# Antibody variants against a DUF1653 domain-containing protein from Patescibacteria bacterium

Target sequence: MCMSGPDELKTHAMYDHYKGGKYMVLVVGHESTNVRTPGRVVVYVSLKYAQVKCRDYDEFVEMVKWPDGKMAPRFKLVEK

Starting antibody Fv: VH: EVQLVESGGGLVQPGGSLKLSCAASGFSISDFYIHWVRQASGKGLEWVGRILNKANNYATAYAASMRGRLTISRDDSKNTAFLQMNSLKSDDTAMYYCVITSELAIGQWGQGTLVTVSS VL: DIVMTQSPLSLSVTPGEPASISCRSSQSLLNFLGANLLEWYLQKPGQSPQPLIYLASFRFSGVPDRFSGSGSGTDFTLKIIRVEAEDAGTYYCMQNRQAPDTFGQGTRLEIK

The two are predicted to dock like this:
């Protein structure tokens, strides 16, 4: 059963970064800084150092080359 | 190819000083945290201290046994970190490793540089 | 300082058999996000340490899947399903929950 689209980021879920490390998405917000391009912003945190970070949504989900040579999103959801 | 190379070790008298270097090649250290870990011959690993990156104001921390005798620094433009050791004692004799870490779960260690403190 | 205690300090294992190493911390290694700030390292004879496990249970890139980490809070375990000759060396747990970072005293694994 799925109540939302499969391409939405899952808050409070763990993600793998393509260069390694574990992160948790906290919230997806909107850019409101006047001089920056409007759009969605991902607020997330590193599990190792508990540092909260922000990144443009499009960059967060961007397809990149993983160490195995395959293209996949910069951050992959860790399924349980 | 990614490499960390420590240098500056050697034989020194008790009470002396040494400055160790950790030079990185094949990547930039700018986003990494730099640790120093030592190991006396036949013994376990002992964390000595670390320095964070620019985003974290280069904050340092040191093991209590070394506090007051050590200064860790870095020069990101030279891709190098340093460990200044003063007032050396015979029980500071060990292999000294530099270690890079970041939020990216990287645990790269250098090959080490030997410090011998002997009269 | 957080004290890390490993057991056993020495272990001799027949190739193909399992090995298990325990690590206990004097304080909880959980951070407020529910992550256990515990790592495992292997130092092969004559080499610098190499990373195995981070956040108690996740393998570093390139680490064989015969290595697994488990545990939470103060009690942690490293398991090797089927030991190979190349696994010989000294295994260390390390906490990075609070400075100073501290290591266990090490467990020497020998292959019979």
């Amino acid at each position: 059963m799925c109540m939302s689209g499969p391409d939405e980021l899952k808050t409070h879920a763990m993600y793998d970064h393509y260069k390694g490390g574990k992160y948790m998405v906290l919230v997806v917000g909107h850019e409101s800084t006047n001089v920056r391009t409007p759009g969605r912003v991902v607020v997330y945190v590193s599990l190792k150092y508990a540092q909260v970070k922000c990144r443009d949504y499009d960059e967060f989900v961007e397809m990149v080359k993983w160490p195995d040579g395959k293209m996949a999103p910069r951050f992959k959801l860790v399924e349980k | 190819e990614v490499q960390l190379v420590e240098s500056g070790g050697g034989l020194v008298q008790p009470g002396g000083s040494l400055k160790l270097s950790c030079a990185a090649s094949g990547f930039s250290i700018s986003d990494f945290y730099i640790h120093w870990v030592r190991q006396a011959s036949g013994k376990g690993l002992e964390w000595v201290g670390r320095i964070l990156n620019k985003a974290n104001n280069y904050a340092t921390a040191y093991a209590a046994s070394m506090r007051g005798r050590l200064t860790i620094s870095r020069d990101d433009s030279k891709n190098t970190a340093f460990l200044q050791m003063n007032s050396l004692k015979s029980d500071d004799t060990a292999m000294y490793y530099c270690v890079i870490t970041s939020e990216l779960a990287i645990g790269q260690w250098g090959q080490g540089t030997l410090v011998t403190v002997s009269s | 300082d957080i004290v890390m205690t490993q057991s056993p300090l020495s272990l001799s294992v027949t190739p193909g058999e399992p090995a298990s190493i325990s690590c206990r911390s004097s304080q909880s290694l959980l951070n407020f996000l529910g992550a256990n700030l515990l790592e495992w390292y292997l130092q092969k004879p004559g080499q610098s340490p190499q990373p195995l496990i981070y956040l108690a249970s996740f393998r570093f890139s390139g680490v064989p899947d015969r290595f697994s980490g488990s545990g939470s809070g103060t009690d942690f375990t490293l398991k090797i399903i089927r030991v190979e000759a190349e696994d010989a060396g000294t295994y260390y747990c390390m906490q990075n929950r609070q400075a100073p970072d501290t290591f266990g005293q090490g467990t020497r694994l020998e292959i019979k």

Numbering is sequential along each chain. Antibody residues are marked heavy or light, and unmarked residues belong to the target. All structures were computed, and the effect of each replacement was inferred from predictions rather than measured.

The site combined strand residues, including Lys22, Tyr23 and Lys53, with loop residues Lys19 and Leu47 through Tyr49. Initially, the heavy chain gathered around Tyr49, with heavy Glu103 salt-bridged to Lys53. The light chain covered Leu47 and Lys22, and light Glu39 paired with Lys48.

## 1. Heavy Leu104Ile/light Leu37Met

Heavy Leu104Ile/light Leu37Met was predicted to be harmful relative to the starting design. Heavy Leu104, in CDR-H3, had rested against His17 and Lys19, and light Leu37, in CDR-L1, against Lys48. Both replacements kept hydrophobic character but changed shape, and the complex could not be modelled reliably.

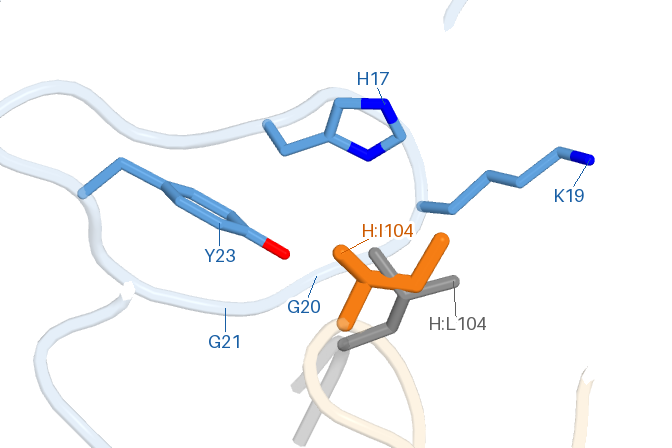
Heavy Leu104Ile near His17 and Lys19, with the old side chain gray, the new one orange and target residues blue. These views use one predicted model apiece and draw its polar contacts as dashes; the discussion ignores those that don't recur across predictions.

## 2. Heavy Tyr33Trp/heavy Leu104Glu

Heavy Tyr33Trp/heavy Leu104Glu was computed to be favorable and became the running best. In CDR-H1, heavy Trp33 still lay against Tyr49 but gave up the hydrogen bond to Gln51. Heavy Glu104 stayed beside His17 and Lys19, polar neighbors that plausibly suited an acid. New hydrogen bonds joined the heavy Ser102 backbone to Tyr49 and heavy Glu103 to Ser46. Neither replacement was tested alone.

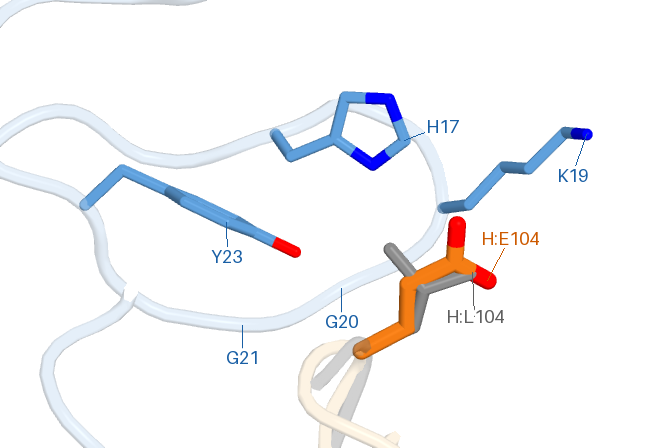
Heavy Leu104Glu beside His17, Lys19 and Tyr23.

## 3. Heavy Thr101Tyr/heavy Ala105Tyr/light Leu37Gln/light Phe58Trp

Heavy Thr101Tyr/heavy Ala105Tyr/light Leu37Gln/light Phe58Trp was predicted to be harmful. Heavy Thr101 had hydrogen-bonded to Tyr49, and heavy Ala105 had grazed Gly21 and Lys48. Light Leu37 had contacted Lys48, and light Phe58 both Met14 and Lys22. Three larger aromatic side chains may have crowded the interface, but no dependable structure emerged to show this.

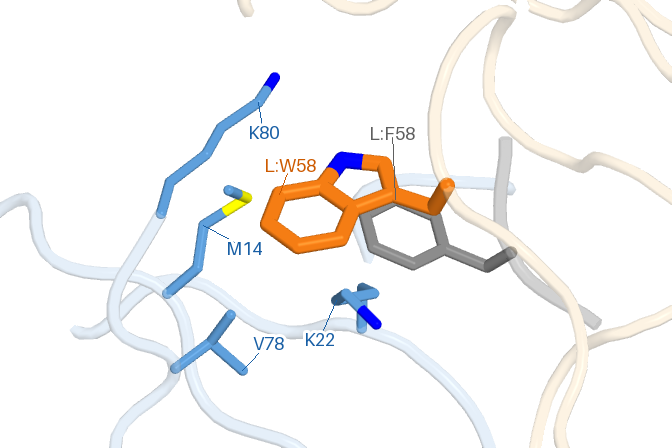
Light Phe58Trp near Met14 and Lys22.

## 4. Heavy Ser102Ile/heavy Glu104Leu

Heavy Ser102Ile/heavy Glu104Leu was computed to be strongly unfavorable, and the antibody's placement became uncertain. The heavy Ser102 backbone had bonded to Lys48 and Tyr49, an arrangement that a branched side chain could have disturbed. The return to leucine also removed the acid beside His17 and Lys19.

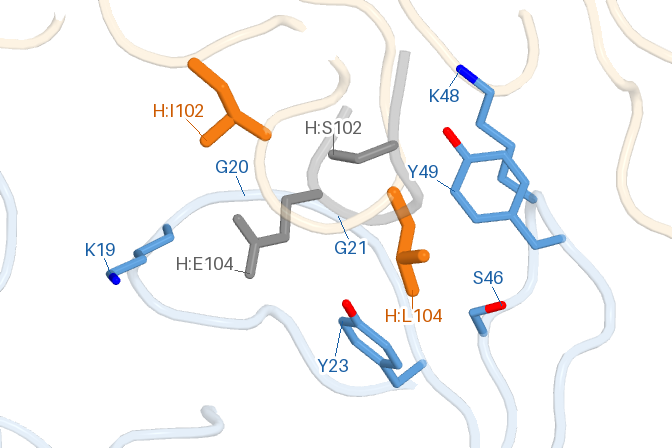
Heavy Glu104Leu and heavy Ser102Ile with Lys19, Tyr23, Lys48 and Tyr49.

## 5. Heavy Ser102Asp/light Ala35Thr

Heavy Ser102Asp/light Ala35Thr was predicted to be very harmful. It enlarged two small residues, heavy Ser102 beside Lys48 and Tyr49, and light Ala35 against Leu47. Either position may have lacked room, although without a trustworthy model the cause remained open.

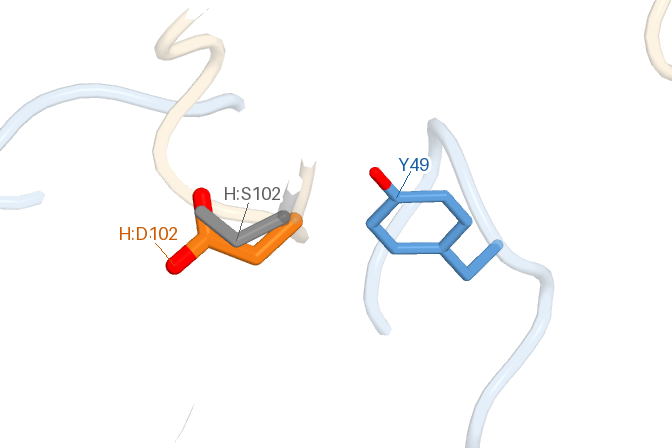
Heavy Ser102Asp next to Tyr49.

## 6. Heavy Trp33Met/heavy Thr101Phe/heavy Glu103Gln/light Glu39Asp

Heavy Trp33Met/heavy Thr101Phe/heavy Glu103Gln/light Glu39Asp was computed to be highly unfavorable and yielded no reliable complex. The heavy replacements removed a ring and a hydroxyl beside Tyr49, along with the charge that paired with Lys53. The light replacement shortened the acid reaching Lys48. Any of these could have contributed.

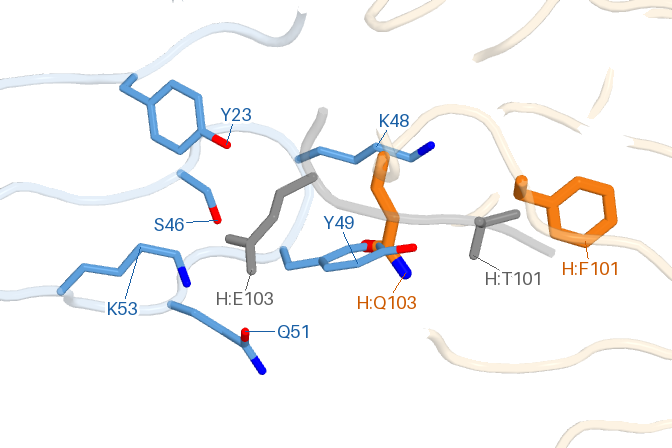
Heavy Glu103Gln and heavy Thr101Phe near Ser46, Tyr49 and Lys53, with the variant laid onto the earlier design's pose.

## 7. Light Leu33Asn

On its own, light Leu33Asn was predicted to be very harmful, leaving the binding mode unresolved. This CDR-L1 leucine had covered Val45, Leu47 and Ala50. An amide needs hydrogen-bond partners that those side chains cannot supply, so the patch probably required a nonpolar cover.

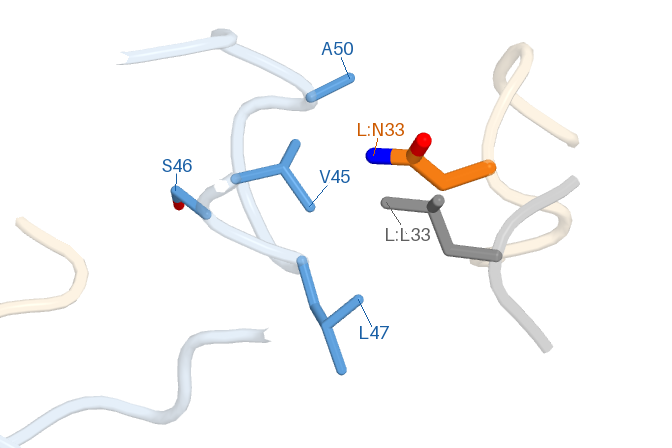
Light Leu33Asn facing Val45, Leu47 and Ala50.

## 8. Heavy Glu103Asp/light Phe58Asp

Heavy Glu103Asp/light Phe58Asp was predicted to be helpful, and both replacements were carried forward. Heavy Asp103 kept the Ser46 hydrogen bond and Lys53 salt bridge, with less packing on Tyr23 and Lys53. In CDR-L2, light Asp58 exchanged packing against Met14 and Lys22 for a salt bridge with Lys22. That charge pair may have outweighed the losses, which included the heavy Ser102 backbone bond to Tyr49, but its effect was not isolated.

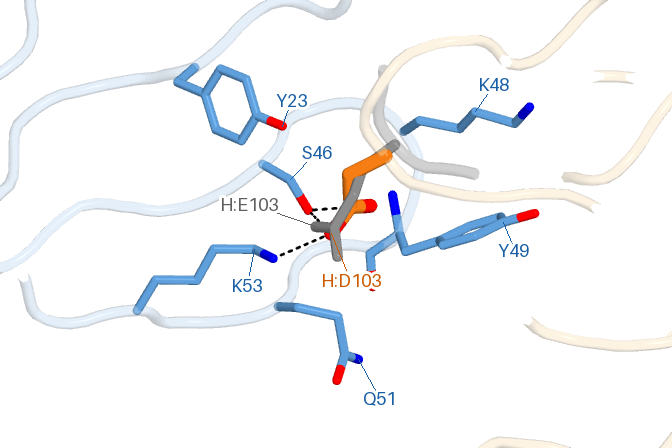
Heavy Glu103Asp among Tyr23, Ser46, Tyr49 and Lys53.

## 9. Light Asn96Glu

The single replacement light Asn96Glu was computed to be favorable and joined the running best. The CDR-L3 asparagine had only brushed Lys48, whereas glutamate formed a salt bridge with it. Heavy Ala105 also settled against Gly20. A second negative charge near Lys48, alongside light Glu39, was the likely benefit.

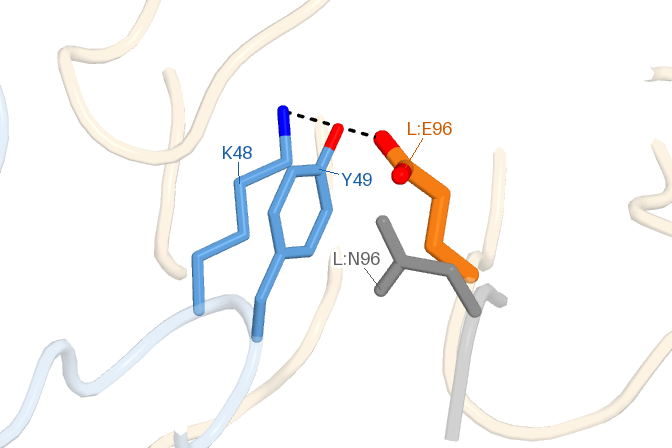
Light Asn96Glu near Lys48 and Tyr49.

## 10. Heavy Asn56Leu/heavy Ser102Thr/light Asn31Arg/light Tyr54Trp

Heavy Asn56Leu/heavy Ser102Thr/light Asn31Arg/light Tyr54Trp was computed to be strongly unfavorable. Heavy position 56 remained marginal to Gln51, and heavy Thr102 gained a backbone bond to Tyr49. Light Arg31 bonded to the backbone of Lys48 instead of Leu47. Light Trp54, in the framework, packed more widely but lost the hydrogen bond to Gly21, while light Leu33 shifted from Ala50 to Met24. The lost bond or the positive charge near Lys48 may have been costly.

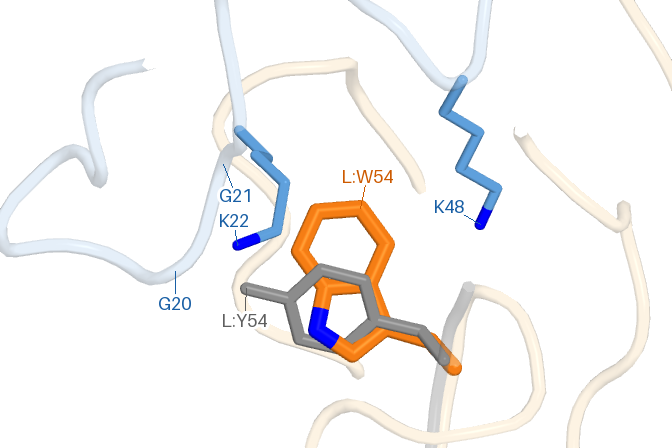
Light Tyr54Trp against Gly20, Gly21, Lys22 and Lys48.

## 11. Light Glu39Asp/light Tyr54Arg

Light Glu39Asp/light Tyr54Arg was predicted to be harmful. The shorter light Asp39 no longer reached Lys48. Light Arg54 bonded to the backbone of Gly20 rather than Gly21 and brought a positive charge close to Lys48. The lysine thus lost a partner and gained a like-charged neighbor, which probably explained the decline.

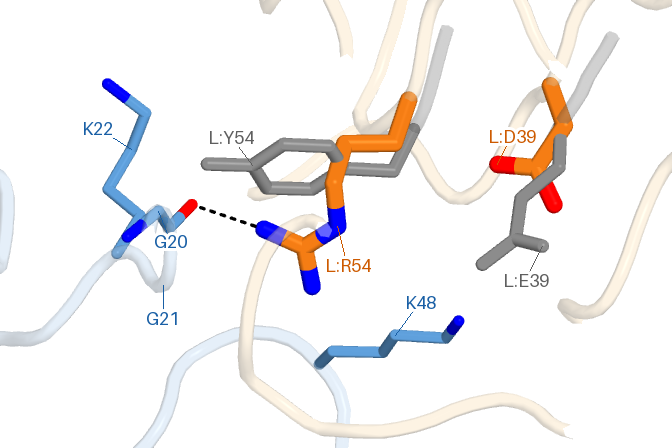
Light Tyr54Arg and light Glu39Asp around Gly20, Gly21 and Lys48.

## 12. Light Leu30Val

Light Leu30Val was predicted to be harmless but brought no gain, so the running best stood. Neither side chain at this CDR-L1 position made a lasting target contact. Heavy Ala105 lost its packing on Gly20, apparently at little cost.

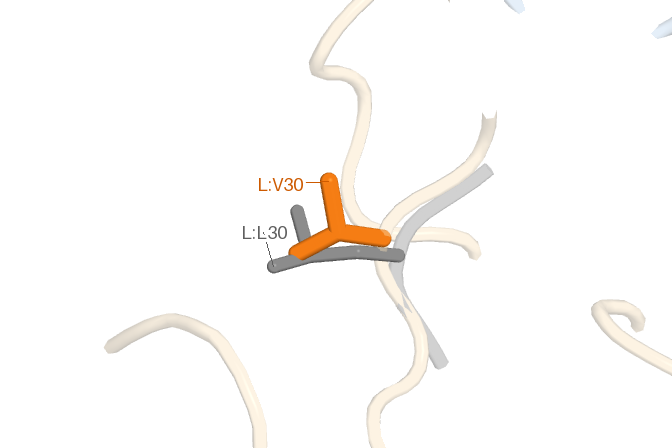
Light Leu30Val, with no target residue close enough to be drawn.

## 13. Heavy Ser102Tyr

Heavy Ser102Tyr was computed to be unfavorable. Serine had lightly touched Lys48 and Tyr49, and tyrosine only skimmed Lys48. Elsewhere, heavy Trp33 gained contact with Gln51, and the heavy Glu104 backbone bonded to Tyr23. These contacts did not explain the decline.

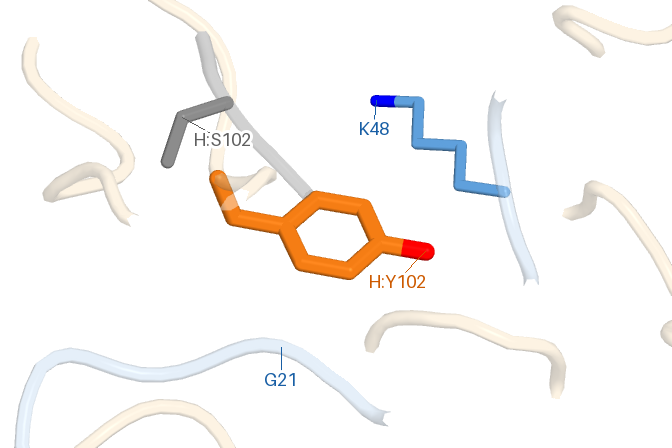
Heavy Ser102Tyr near Gly21 and Lys48, with the old binder laid onto the new pose.

## 14. Heavy Glu104Leu/light Leu55Tyr

Heavy Glu104Leu/light Leu55Tyr was predicted to be very harmful, and no credible arrangement was found. It removed the acid beside His17 and Lys19 and introduced a bulky ring where light Leu55, in CDR-L2, had met Lys48. As in design 4, an accompanying replacement obscured the cost of restoring leucine.

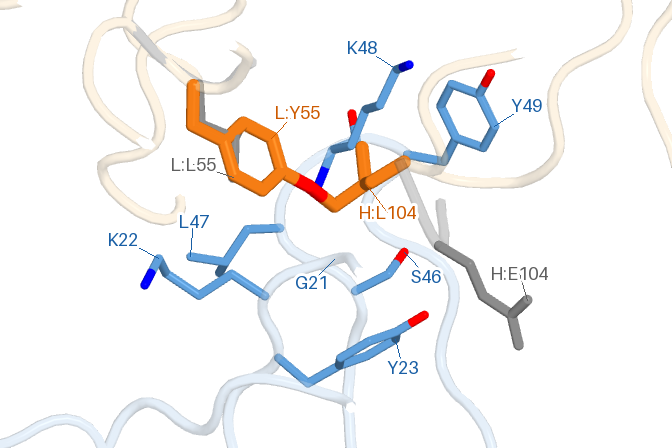
Heavy Glu104Leu and light Leu55Tyr near Lys22, Tyr23, Leu47 and Lys48, with the variant laid onto the earlier design's pose.

## 15. Light Glu96Asp

Light Glu96Asp was computed to be roughly neutral and was not kept. Aspartate made only slight contact with Lys48, losing the salt bridge, and heavy Ala105 left Gly20. Together with design 9, this suggested that nearby negative charge mattered more than a direct bridge.

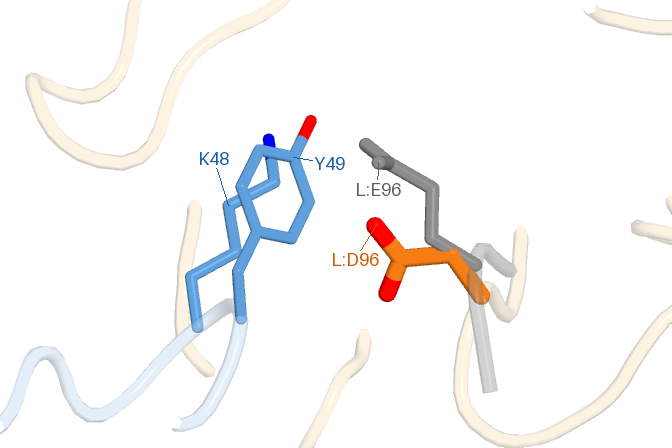
Light Glu96Asp near Lys48 and Tyr49.

## 16. Light Leu55Gly/light Glu96Tyr

Light Leu55Gly/light Glu96Tyr was computed to be highly unfavorable. Glycine removed the leucine's packing against Lys48, while light Tyr96 lay on Lys48 and Tyr49 but offered no charge. Added contacts from heavy Ser102 and heavy Asp103 evidently did not compensate.

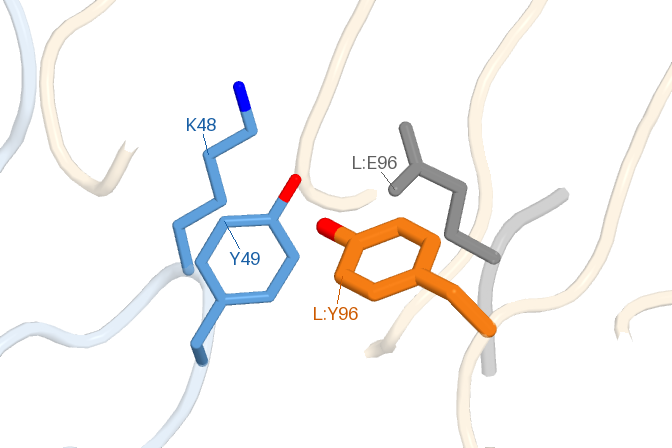
Light Glu96Tyr against Lys48 and Tyr49.

## 17. Heavy Ala55Ile/heavy Glu104Asp/heavy Gly107Asp/light Leu30Val

Heavy Ala55Ile/heavy Glu104Asp/heavy Gly107Asp/light Leu30Val was predicted to be helpful, and all four replacements were retained. Where glutamate had packed against His17 and Lys19, heavy Asp104 hydrogen-bonded to His17 and Tyr23, and its backbone bonded to that of Gly21. Light Leu55 gained contact with Leu47. Heavy Ile55 only grazed Gln51, and heavy Asp107 and light Val30 made no lasting target contact. The new hydrogen bonds were a plausible, though not isolated, source of the gain.

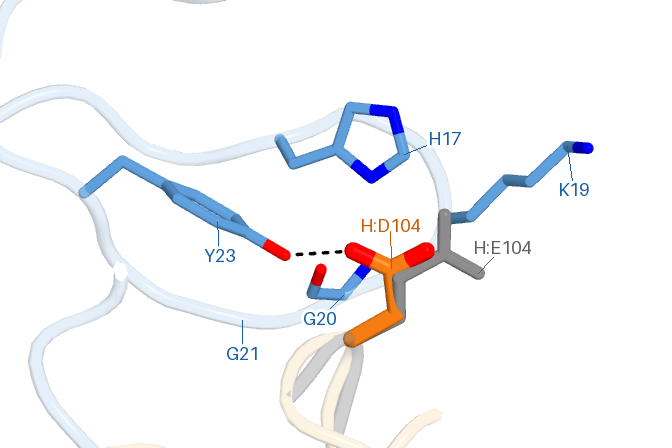
Heavy Glu104Asp with His17, Gly21 and Tyr23.

## Final design and target preferences

Design 17 was the best overall, with a confidently modelled interface and a large predicted improvement over the start.

Final sequence: VH: EVQLVESGGGLVQPGGSLKLSCAASGFSISDFWIHWVRQASGKGLEWVGRILNKINNYATAYAASMRGRLTISRDDSKNTAFLQMNSLKSDDTAMYYCVITSDDAIDQWGQGTLVTVSS VL: DIVMTQSPLSLSVTPGEPASISCRSSQSLVNFLGANLLEWYLQKPGQSPQPLIYLASDRFSGVPDRFSGSGSGTDFTLKIIRVEAEDAGTYYCMQERQAPDTFGQGTRLEIK

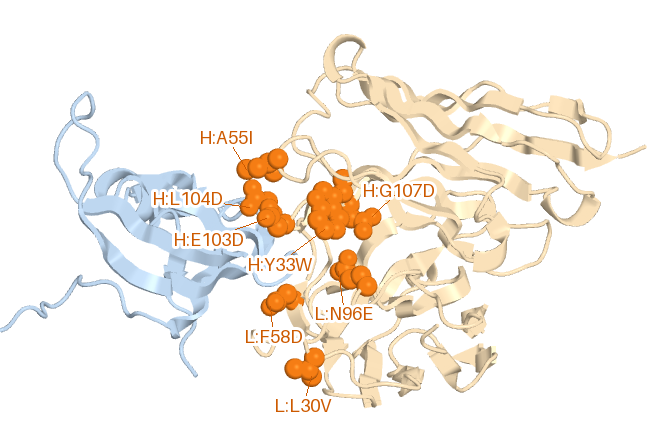
The final complex, with the target pale blue, the binder pale orange and side chains that differ from the start as orange spheres.

The predictions favored acids facing the target's lysines: light Glu39 and light Glu96 at Lys48, light Asp58 at Lys22, and heavy Asp103 at Lys53. Aspartate served about equally at light position 96 but fell short of Lys48 at light position 39. The preferred design also placed a short acid, heavy Asp104, within hydrogen-bonding reach of His17 and Tyr23.

Nonpolar cover was favored over Val45, Leu47 and Ala50, most clearly from light Leu33, with light Ala35 and light Leu55 adjoining Leu47. Heavy Trp33 and heavy Thr101 supplied a ring and a hydroxyl for Tyr49, and light Tyr54 bonded to the Gly21 backbone.

The predictions argued against asparagine at light position 33 and tyrosine at heavy position 102, where no replacement for serine appeared in an improved design. On the weaker evidence of combined replacements, they also discouraged restoring heavy Leu104, enlarging heavy Thr101, and removing acids or adding positive charge around Lys48.